# Designing a minibinder against the alkaline shock family protein YloU

The target was the alkaline shock family protein YloU, from Micrococcaceae.

Target sequence: MEMTPGPGGPPSCDRSEDDIWDRLDLPPDAHERACPHCTQQRERLQPLLEATRRWRTDPEETAEEDAALERIRRSAMEGIRAEIRRGRRVRVKVSQRGPIDISVFVLNEVIRRAADSVEGIELGRHGASSATDASGHPAVVCQVNVQMRPGERAVDLSNRLRAAVTDALAAELGVTPASVDITVEDIIDE

Starting binder: SEEKIESILKQIDDAFERNFGNIELFKEEMEKIIEEEDLDPEEKIFVKSVFSELEYKLEKKKS

The two are predicted to dock like this:
């Protein structure tokens, strides 16, 4: 490819950003060491080079991984947008100022983060829904399905998970669930 | 608001394209969006939830 010195750089330097990028893998040459423009550009571009290296170990494998990740991202974003458009909310309590409703999406994410903090499980389907407590008041019911690692005791794990979810809802949203229903679907084989 | 949230979702899409699926750089940009946007507390919780859900799905599918 024919290279033309770029007029867009500082008056004392004819190296373009592309020229600098092509040499970023190499030790700086004598010009680059002495030139403030090249030095500044190498510093700005270095993080980008490091990012591309992490994804360029095997070009064919990297391209397939990028395509797979993009499909996953697109699917996840479509799901998130659908939840936002659906606008489902759970009535969590009634105050003097009226009912308090929280997005199902937010509730589910708090539950997931709390469950991820518990060792010994792999999280499955989870969610929250509206219910009526024994006193007839609005309440939140949480469902959490998990797979358990060998060596864990189901009762102990369930108690830790229930506490983690209850504590997270209280701390992050000011919500006390009426129940946290935990189902151990399977034990993970090694 | 719904309009602000959609703008942030678009920023997430743009950040993913810039990073070519580099999950660590993508995470760094996501945290920057949360810090730099003028979000009230409820909006912050919602956006963090969007980020967490996306991060979860991306990481779970890779493993």

Every structure and every effect on binding described here was computed, not measured in an experiment.

Design 1. K61Y replaced a lysine in the binder's third helix. The starting design had no reliable pose, so the lysine had no contacts to assign. The swap was predicted to stabilize binding, and this design became the parent, the base for further swaps. Tyr61 hydrogen-bonded to the target's Glu17 and lay against its Trp21, Leu48, Ile72 and Ser75. Tyrosine probably suited this patch because its ring could cover the greasy side chains while its hydroxyl served a polar neighbor.

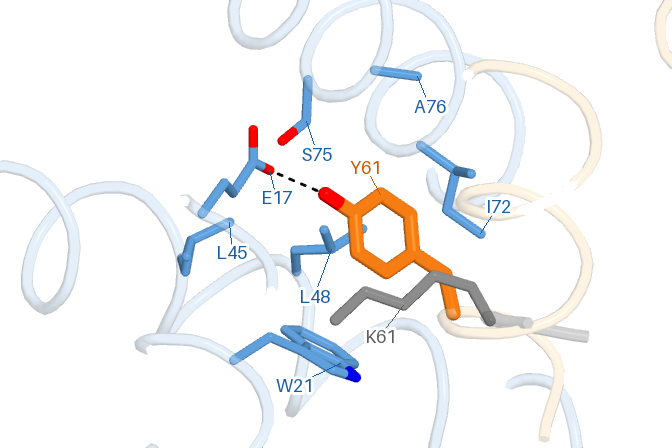
K61Y near the target's Glu17, Trp21, Leu48 and Ile72, with the old binder laid onto the new pose, the old side chain gray, the new one orange and target residues blue. Only one of the repeated predictions is pictured each time, with dashes for its possible hydrogen bonds; the text follows the consensus of the predictions, so the two can differ.

Design 2. F46I + S63Y changed a third-helix phenylalanine that rested on the target's Ile84 and Phe105, and the last residue, whose backbone hydrogen-bonded to the target's Arg56. The model said the pair weakened the interface. The binder shifted, with Ile46 touching the target's Ile84 and Val106 and Tyr63 finding no lasting partner. Losing either the ring contact with Phe105 or the terminal hydrogen bond could have been responsible.

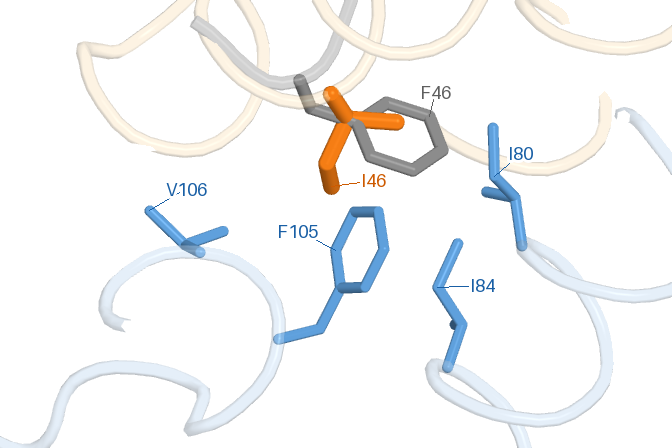
F46I among the target's Ile84, Phe105 and Val106, with the old binder laid onto the new pose.

Design 3. F20Y + K48Y altered a loop residue lying on the target's Leu69 and Arg73, and a third-helix lysine with no regular partner. With these swaps, the binder's predicted hold loosened. No dependable pose remained to show which tyrosine was the trouble.

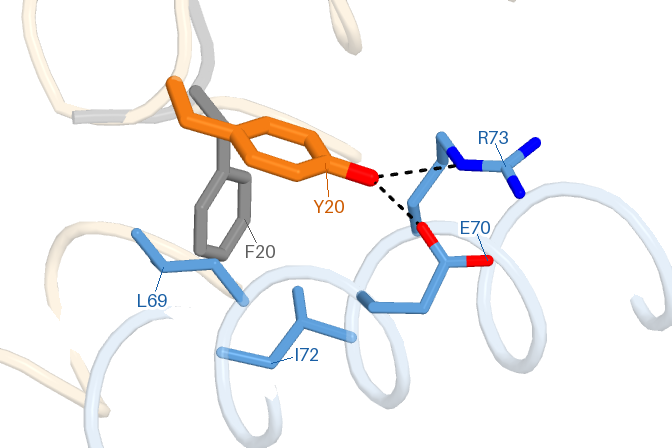
F20Y beside the target's Leu69 and Arg73.

Design 4. K10E + F16E put two acids in the first helix, where Lys10 had grazed the target's Arg81 and Phe16 had leaned on its Arg73 and Met77. Introducing them lowered predicted binding sharply and left the pose uncertain. Nearby arginines might seem to invite glutamate, but exchanging a ring for a charge probably sacrificed nonpolar packing. Neither swap was tested alone.

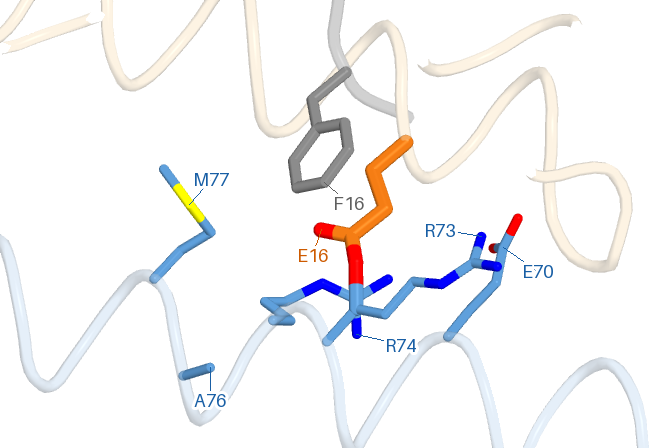
F16E near the target's Arg73 and Met77.

Design 5. K57Y replaced a third-helix lysine that formed a salt bridge with the target's Glu17 and touched its Ala76. The computed verdict was neutral for binding, and the parent stayed. Tyr57 hydrogen-bonded to the same glutamate and packed against it, Ser75 and Ala76, while the binder's Lys60 lost its salt bridge to the target's Asp22. The gains and losses apparently balanced.

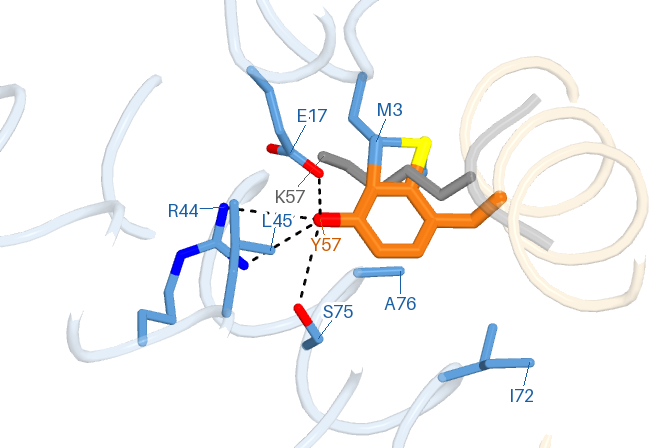
K57Y with the target's Glu17, Ser75 and Ala76.

Design 6. F20I + F46Y changed two binder phenylalanines, the first on the target's Leu69 and Arg73, the second on its Ile84 and Phe105. According to the model, the interface weakened. The binder no longer settled into a clear position, so there were no contacts to explain the loss.

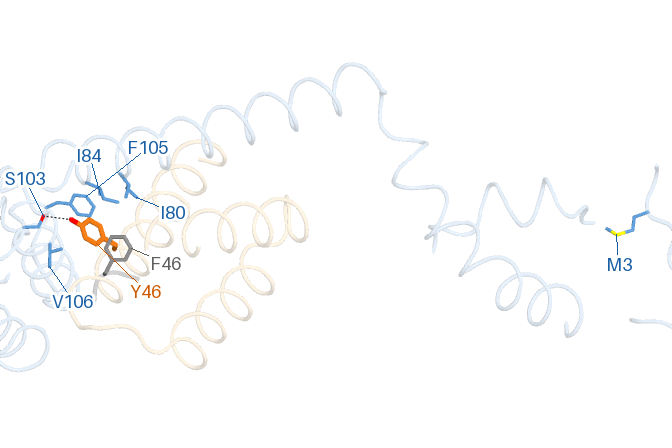
F46Y near the target's Ile84, Phe105 and Val106.

Design 7. I5A + K57E trimmed a first-helix isoleucine with no consistent contact and reversed the charge of the lysine paired with the target's Glu17. The predicted grip slackened, and the pose became unreliable. Repulsion between Glu57 and that glutamate was a plausible cause, although the alanine may have contributed.

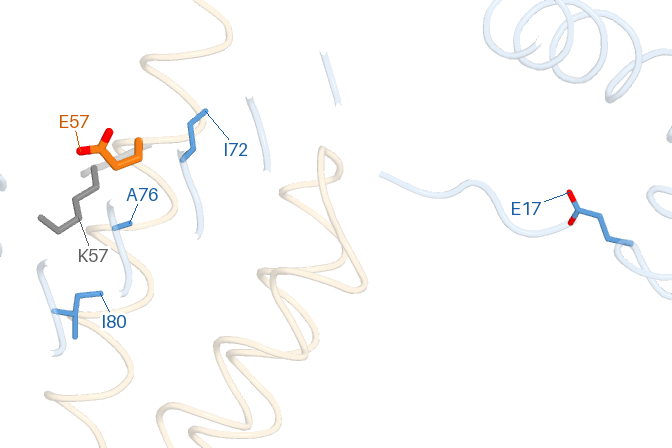
K57E near the target's Glu17 and Ala76.

Design 8. V50W enlarged a third-helix valine that sat against the target's Ile80 and Phe105. Introducing tryptophan reduced expected binding. Trp50 hydrogen-bonded to the backbone of the target's Ala76 and packed on Ala76, Met77 and Ile80, but the binder moved, and its Leu9 and Phe20 left the target's Ile84 and Arg73. The rigid ring seemed too bulky to fit without disturbing other contacts.

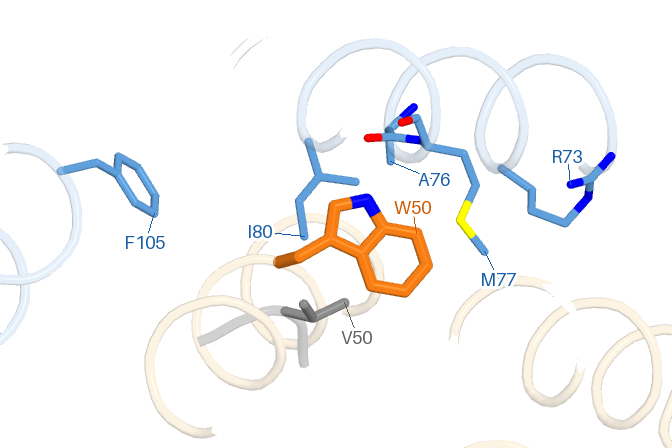
V50W among the target's Ala76, Met77, Ile80 and Phe105.

Design 9. E43F + L54S changed two third-helix residues: a glutamate with no stable contact and a leucine nestled against the target's Ala76, Met77 and Ile80. This variant was predicted to be strongly destabilizing for binding and had no trustworthy pose. A small polar serine probably could not cover the leucine's hydrophobic patch, though the phenylalanine's share of the loss was unknown.

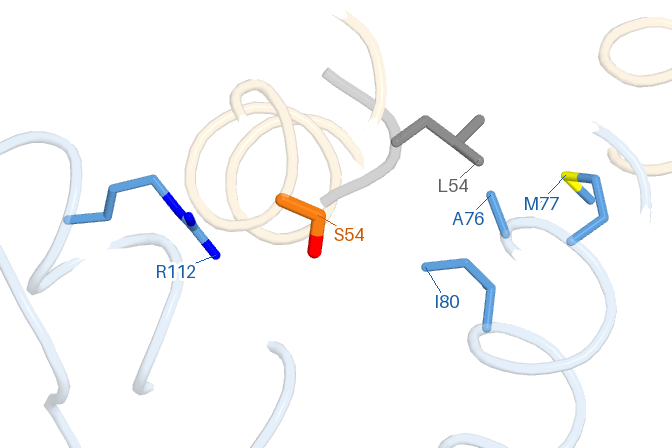
L54S by the target's Ala76, Met77 and Ile80, with the variant laid onto the parent's pose.

Design 10. E42I + Y61A replaced a third-helix glutamate that had no fixed partner, along with the tyrosine spanning the target's Glu17, Trp21, Leu48, Ile72 and Ser75. The model reported a weaker interface, with no well-defined pose. Removing the ring's broad contact was the likelier cause, but the swaps were not separated.

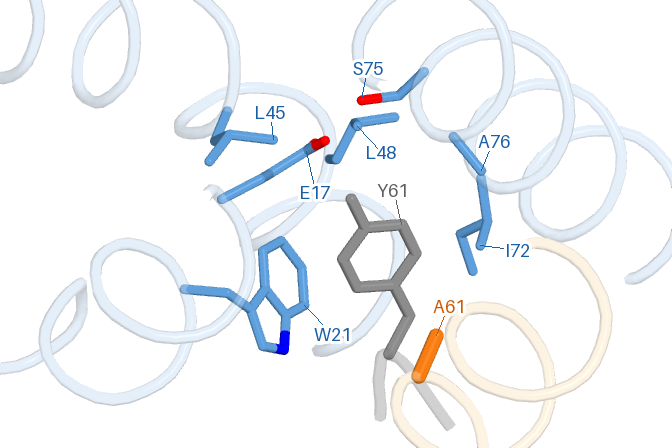
Y61A near the target's Glu17, Trp21, Leu48 and Ile72.

Design 11. V50Q put an amide in place of the binder's valine on the target's Ile80 and Phe105. With this single swap, the modelled hold loosened greatly and no convincing pose survived. An amide needs hydrogen-bond partners, which those two hydrophobic side chains could not offer, so polarity was the likely problem.

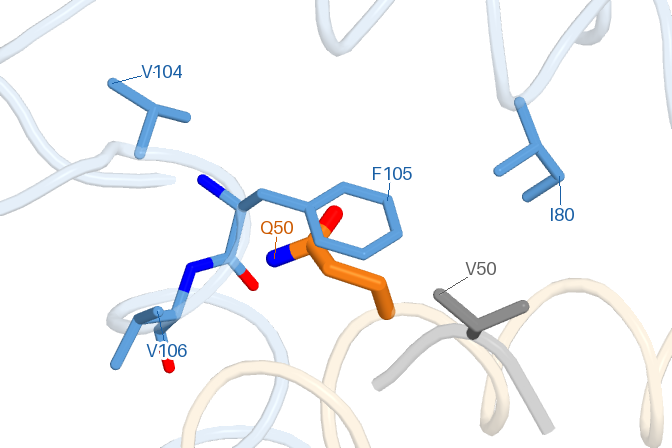
V50Q beside the target's Ile80 and Phe105, with the variant laid onto the parent's pose.

Design 12. D40W replaced an aspartate in a binder loop that had no persistent contact with the target. Introducing it cut predicted binding steeply and left the binder's placement unresolved. Contacts did not explain this. Aspartates just before a helix often stabilize its first turn, so the damage may have been to the binder's own structure.

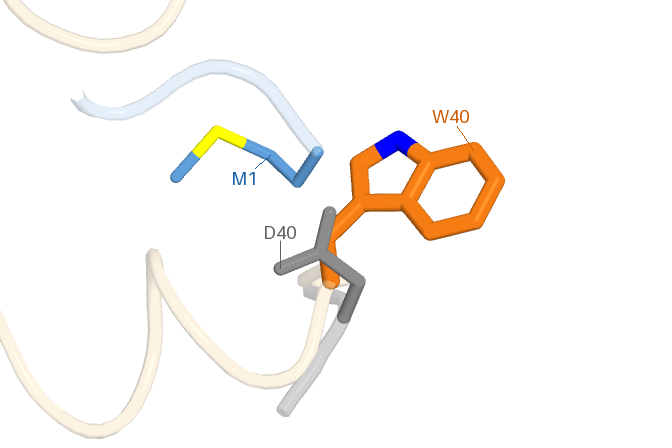
D40W and the target's Met1, with the variant laid onto the parent's pose.

Design 13. S63E changed the binder's last residue, whose backbone hydrogen-bonded to the target's Arg56. The prediction was destabilizing for binding. Glu63 kept the backbone bond but formed no salt bridge with the arginine, and the contacts gave no clear reason for the decline.

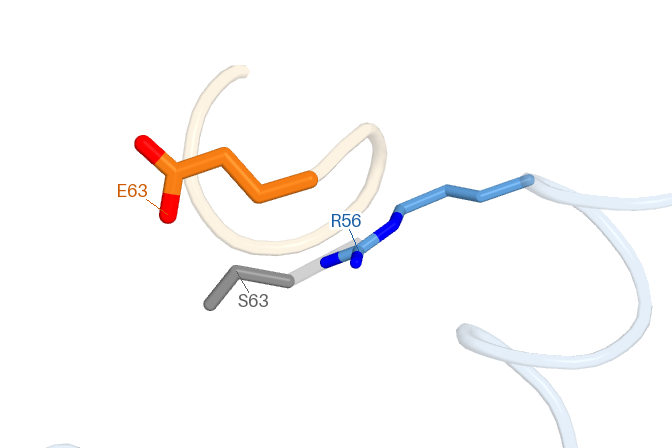
S63E next to the target's Arg56.

Design 14. I5L + F20L + S49G + Y61A made four swaps. Ile5 had no steady partner, Phe20 touched the target's Leu69 and Arg73, Ser49 in the third helix touched its Phe105 and Glu109, and Tyr61 covered the patch around its Trp21. The model left the interface about as strong as before, and the parent was retained. Leu5 stayed unengaged, Leu20 kept only Leu69, Gly49 skimmed its old partners and Ala61 kept only Ile72. Meanwhile the binder's Glu42 and Ile45 gained contacts around the target's Ser103, Val106 and Glu109, which may have offset the missing tyrosine.

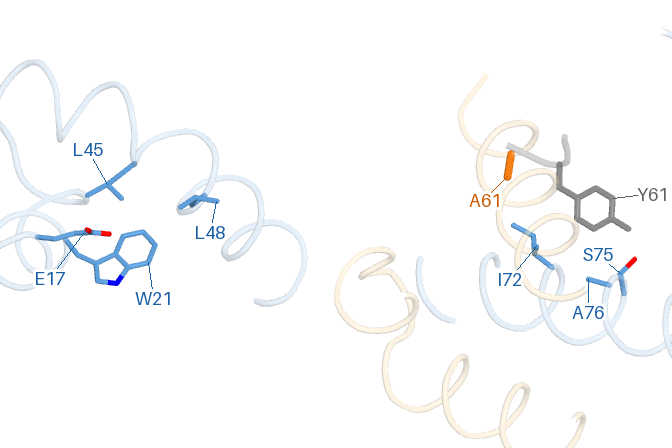
Y61A with the target's Glu17, Trp21 and Ile72.

Design 15. S49V put a branched side chain where the binder's serine met the target's Phe105 and Glu109. With valine, the predicted hold loosened. Val49 touched the same pair, but the pose shifted and the binder's Ser52 lost its hydrogen bond to Glu109. The helices probably approached too closely here to accept extra bulk.

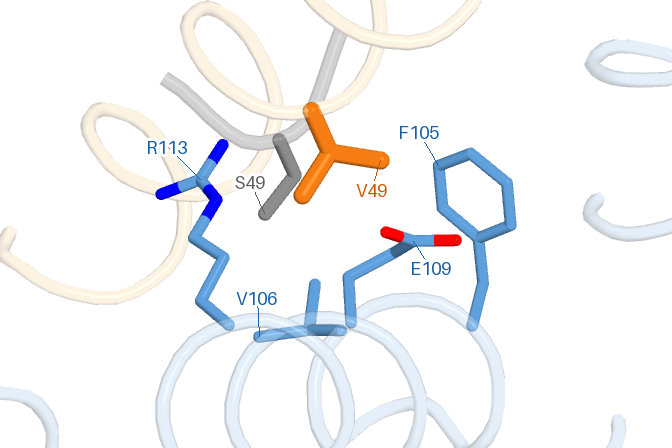
S49V against the target's Phe105 and Glu109.

Design 16. F16L + V50M changed the binder's phenylalanine on the target's Arg73 and Met77 and its valine on Ile80 and Phe105. Introducing the pair raised predicted binding substantially, and this became the parent. Leu16 kept Arg73, Met50 reached the target's Ile84, and the binder's Ile12 picked up Met77. Methionine is nonpolar, unlike glutamine, and flexible, unlike tryptophan, which may explain its fit, but the credit could not be divided between the swaps.

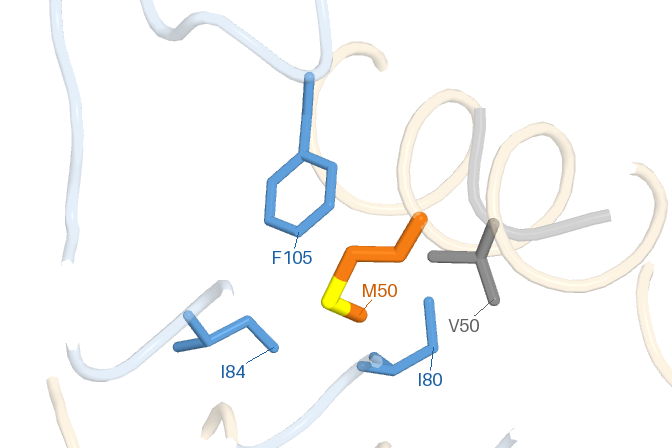
V50M among the target's Ile80, Ile84 and Phe105.

Design 17. S49G removed the side chain of a binder serine that now touched the target's Phe105, Val106 and Glu109. The swap was computed to stabilize binding and was carried forward. The backbone of Gly49 hydrogen-bonded to the target's Arg112, and the binder's Asp13 gained a salt bridge to Arg81. Glycine usually costs helix stability, but here it probably allowed a closer approach, consistent with valine's poorer showing.

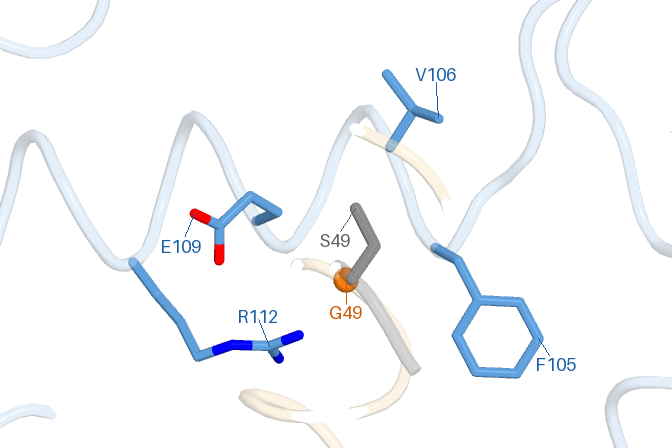
S49G near the target's Phe105, Glu109 and Arg112.

Design 18. F20I + G21K + E42I + F46Y changed two loop and two third-helix residues. Phe20 lay on the target's Leu69 and Arg73, Gly21 and Glu42 had no lasting contacts, and Phe46 lay on its Ser103, Phe105 and Val106. The model said the interface strengthened, and all four swaps were kept. Ile20 retained Leu69, while Lys21 also packed there and formed a salt bridge with the target's Asp66. Ile42 brushed the target's Val106 and Leu173, and Tyr46 kept the phenylalanine's partners. The other three swaps had appeared in losing designs, making the lysine a tempting explanation, but the parent had also changed since then.

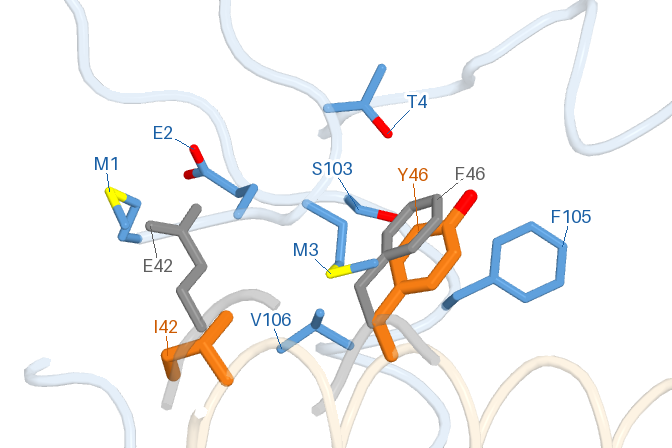
F46Y and E42I near the target's Ser103, Phe105 and Val106.

That design was the best overall, with a confidently modelled interface and far better predicted binding than the start. It carried F16L + F20I + G21K + E42I + F46Y + S49G + V50M + K61Y.

Final binder: SEEKIESILKQIDDALERNIKNIELFKEEMEKIIEEEDLDPIEKIYVKGMFSELEYKLEKYKS

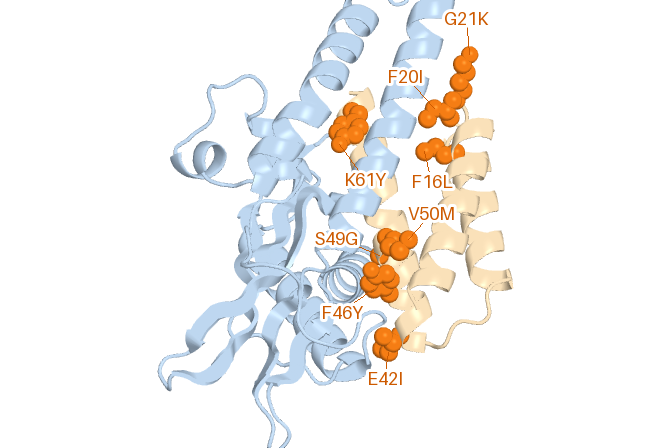
The final complex, with the target pale blue, the binder pale orange and the side chains that differ from the start as orange spheres.

The predictions favored a binder that covered the target's hydrophobic stretch of Ala76, Met77, Ile80, Ile84 and Phe105. In the final model, the binder's Leu54 and flexible Met50 did this with help from Ile5, Leu9 and Ile12, while an aromatic ring at position 46 lay on the target's Phe105 and Val106. Position 49 did best with glycine. Tyrosine suited position 61, against the target's Trp21, Leu48 and Ile72, although one combination of swaps made up for its absence. Aliphatic side chains at binder positions 16 and 20 were enough to contact the target's Arg73 and Leu69.

Around that core, the favored design matched the target's charges. Its lysines at 21, 57 and 60 met the target's Asp66, Glu17 and Asp18/Asp22 respectively, with tyrosine an even trade at 57, and its Glu6 and Asp13 met Arg81 and Arg73. The predictions argued against glutamine or tryptophan at binder position 50, valine at 49, glutamate at 63 and tryptophan at 40. On the weaker evidence of paired swaps, they also discouraged acids at 16 and 57 and a small polar residue at 54.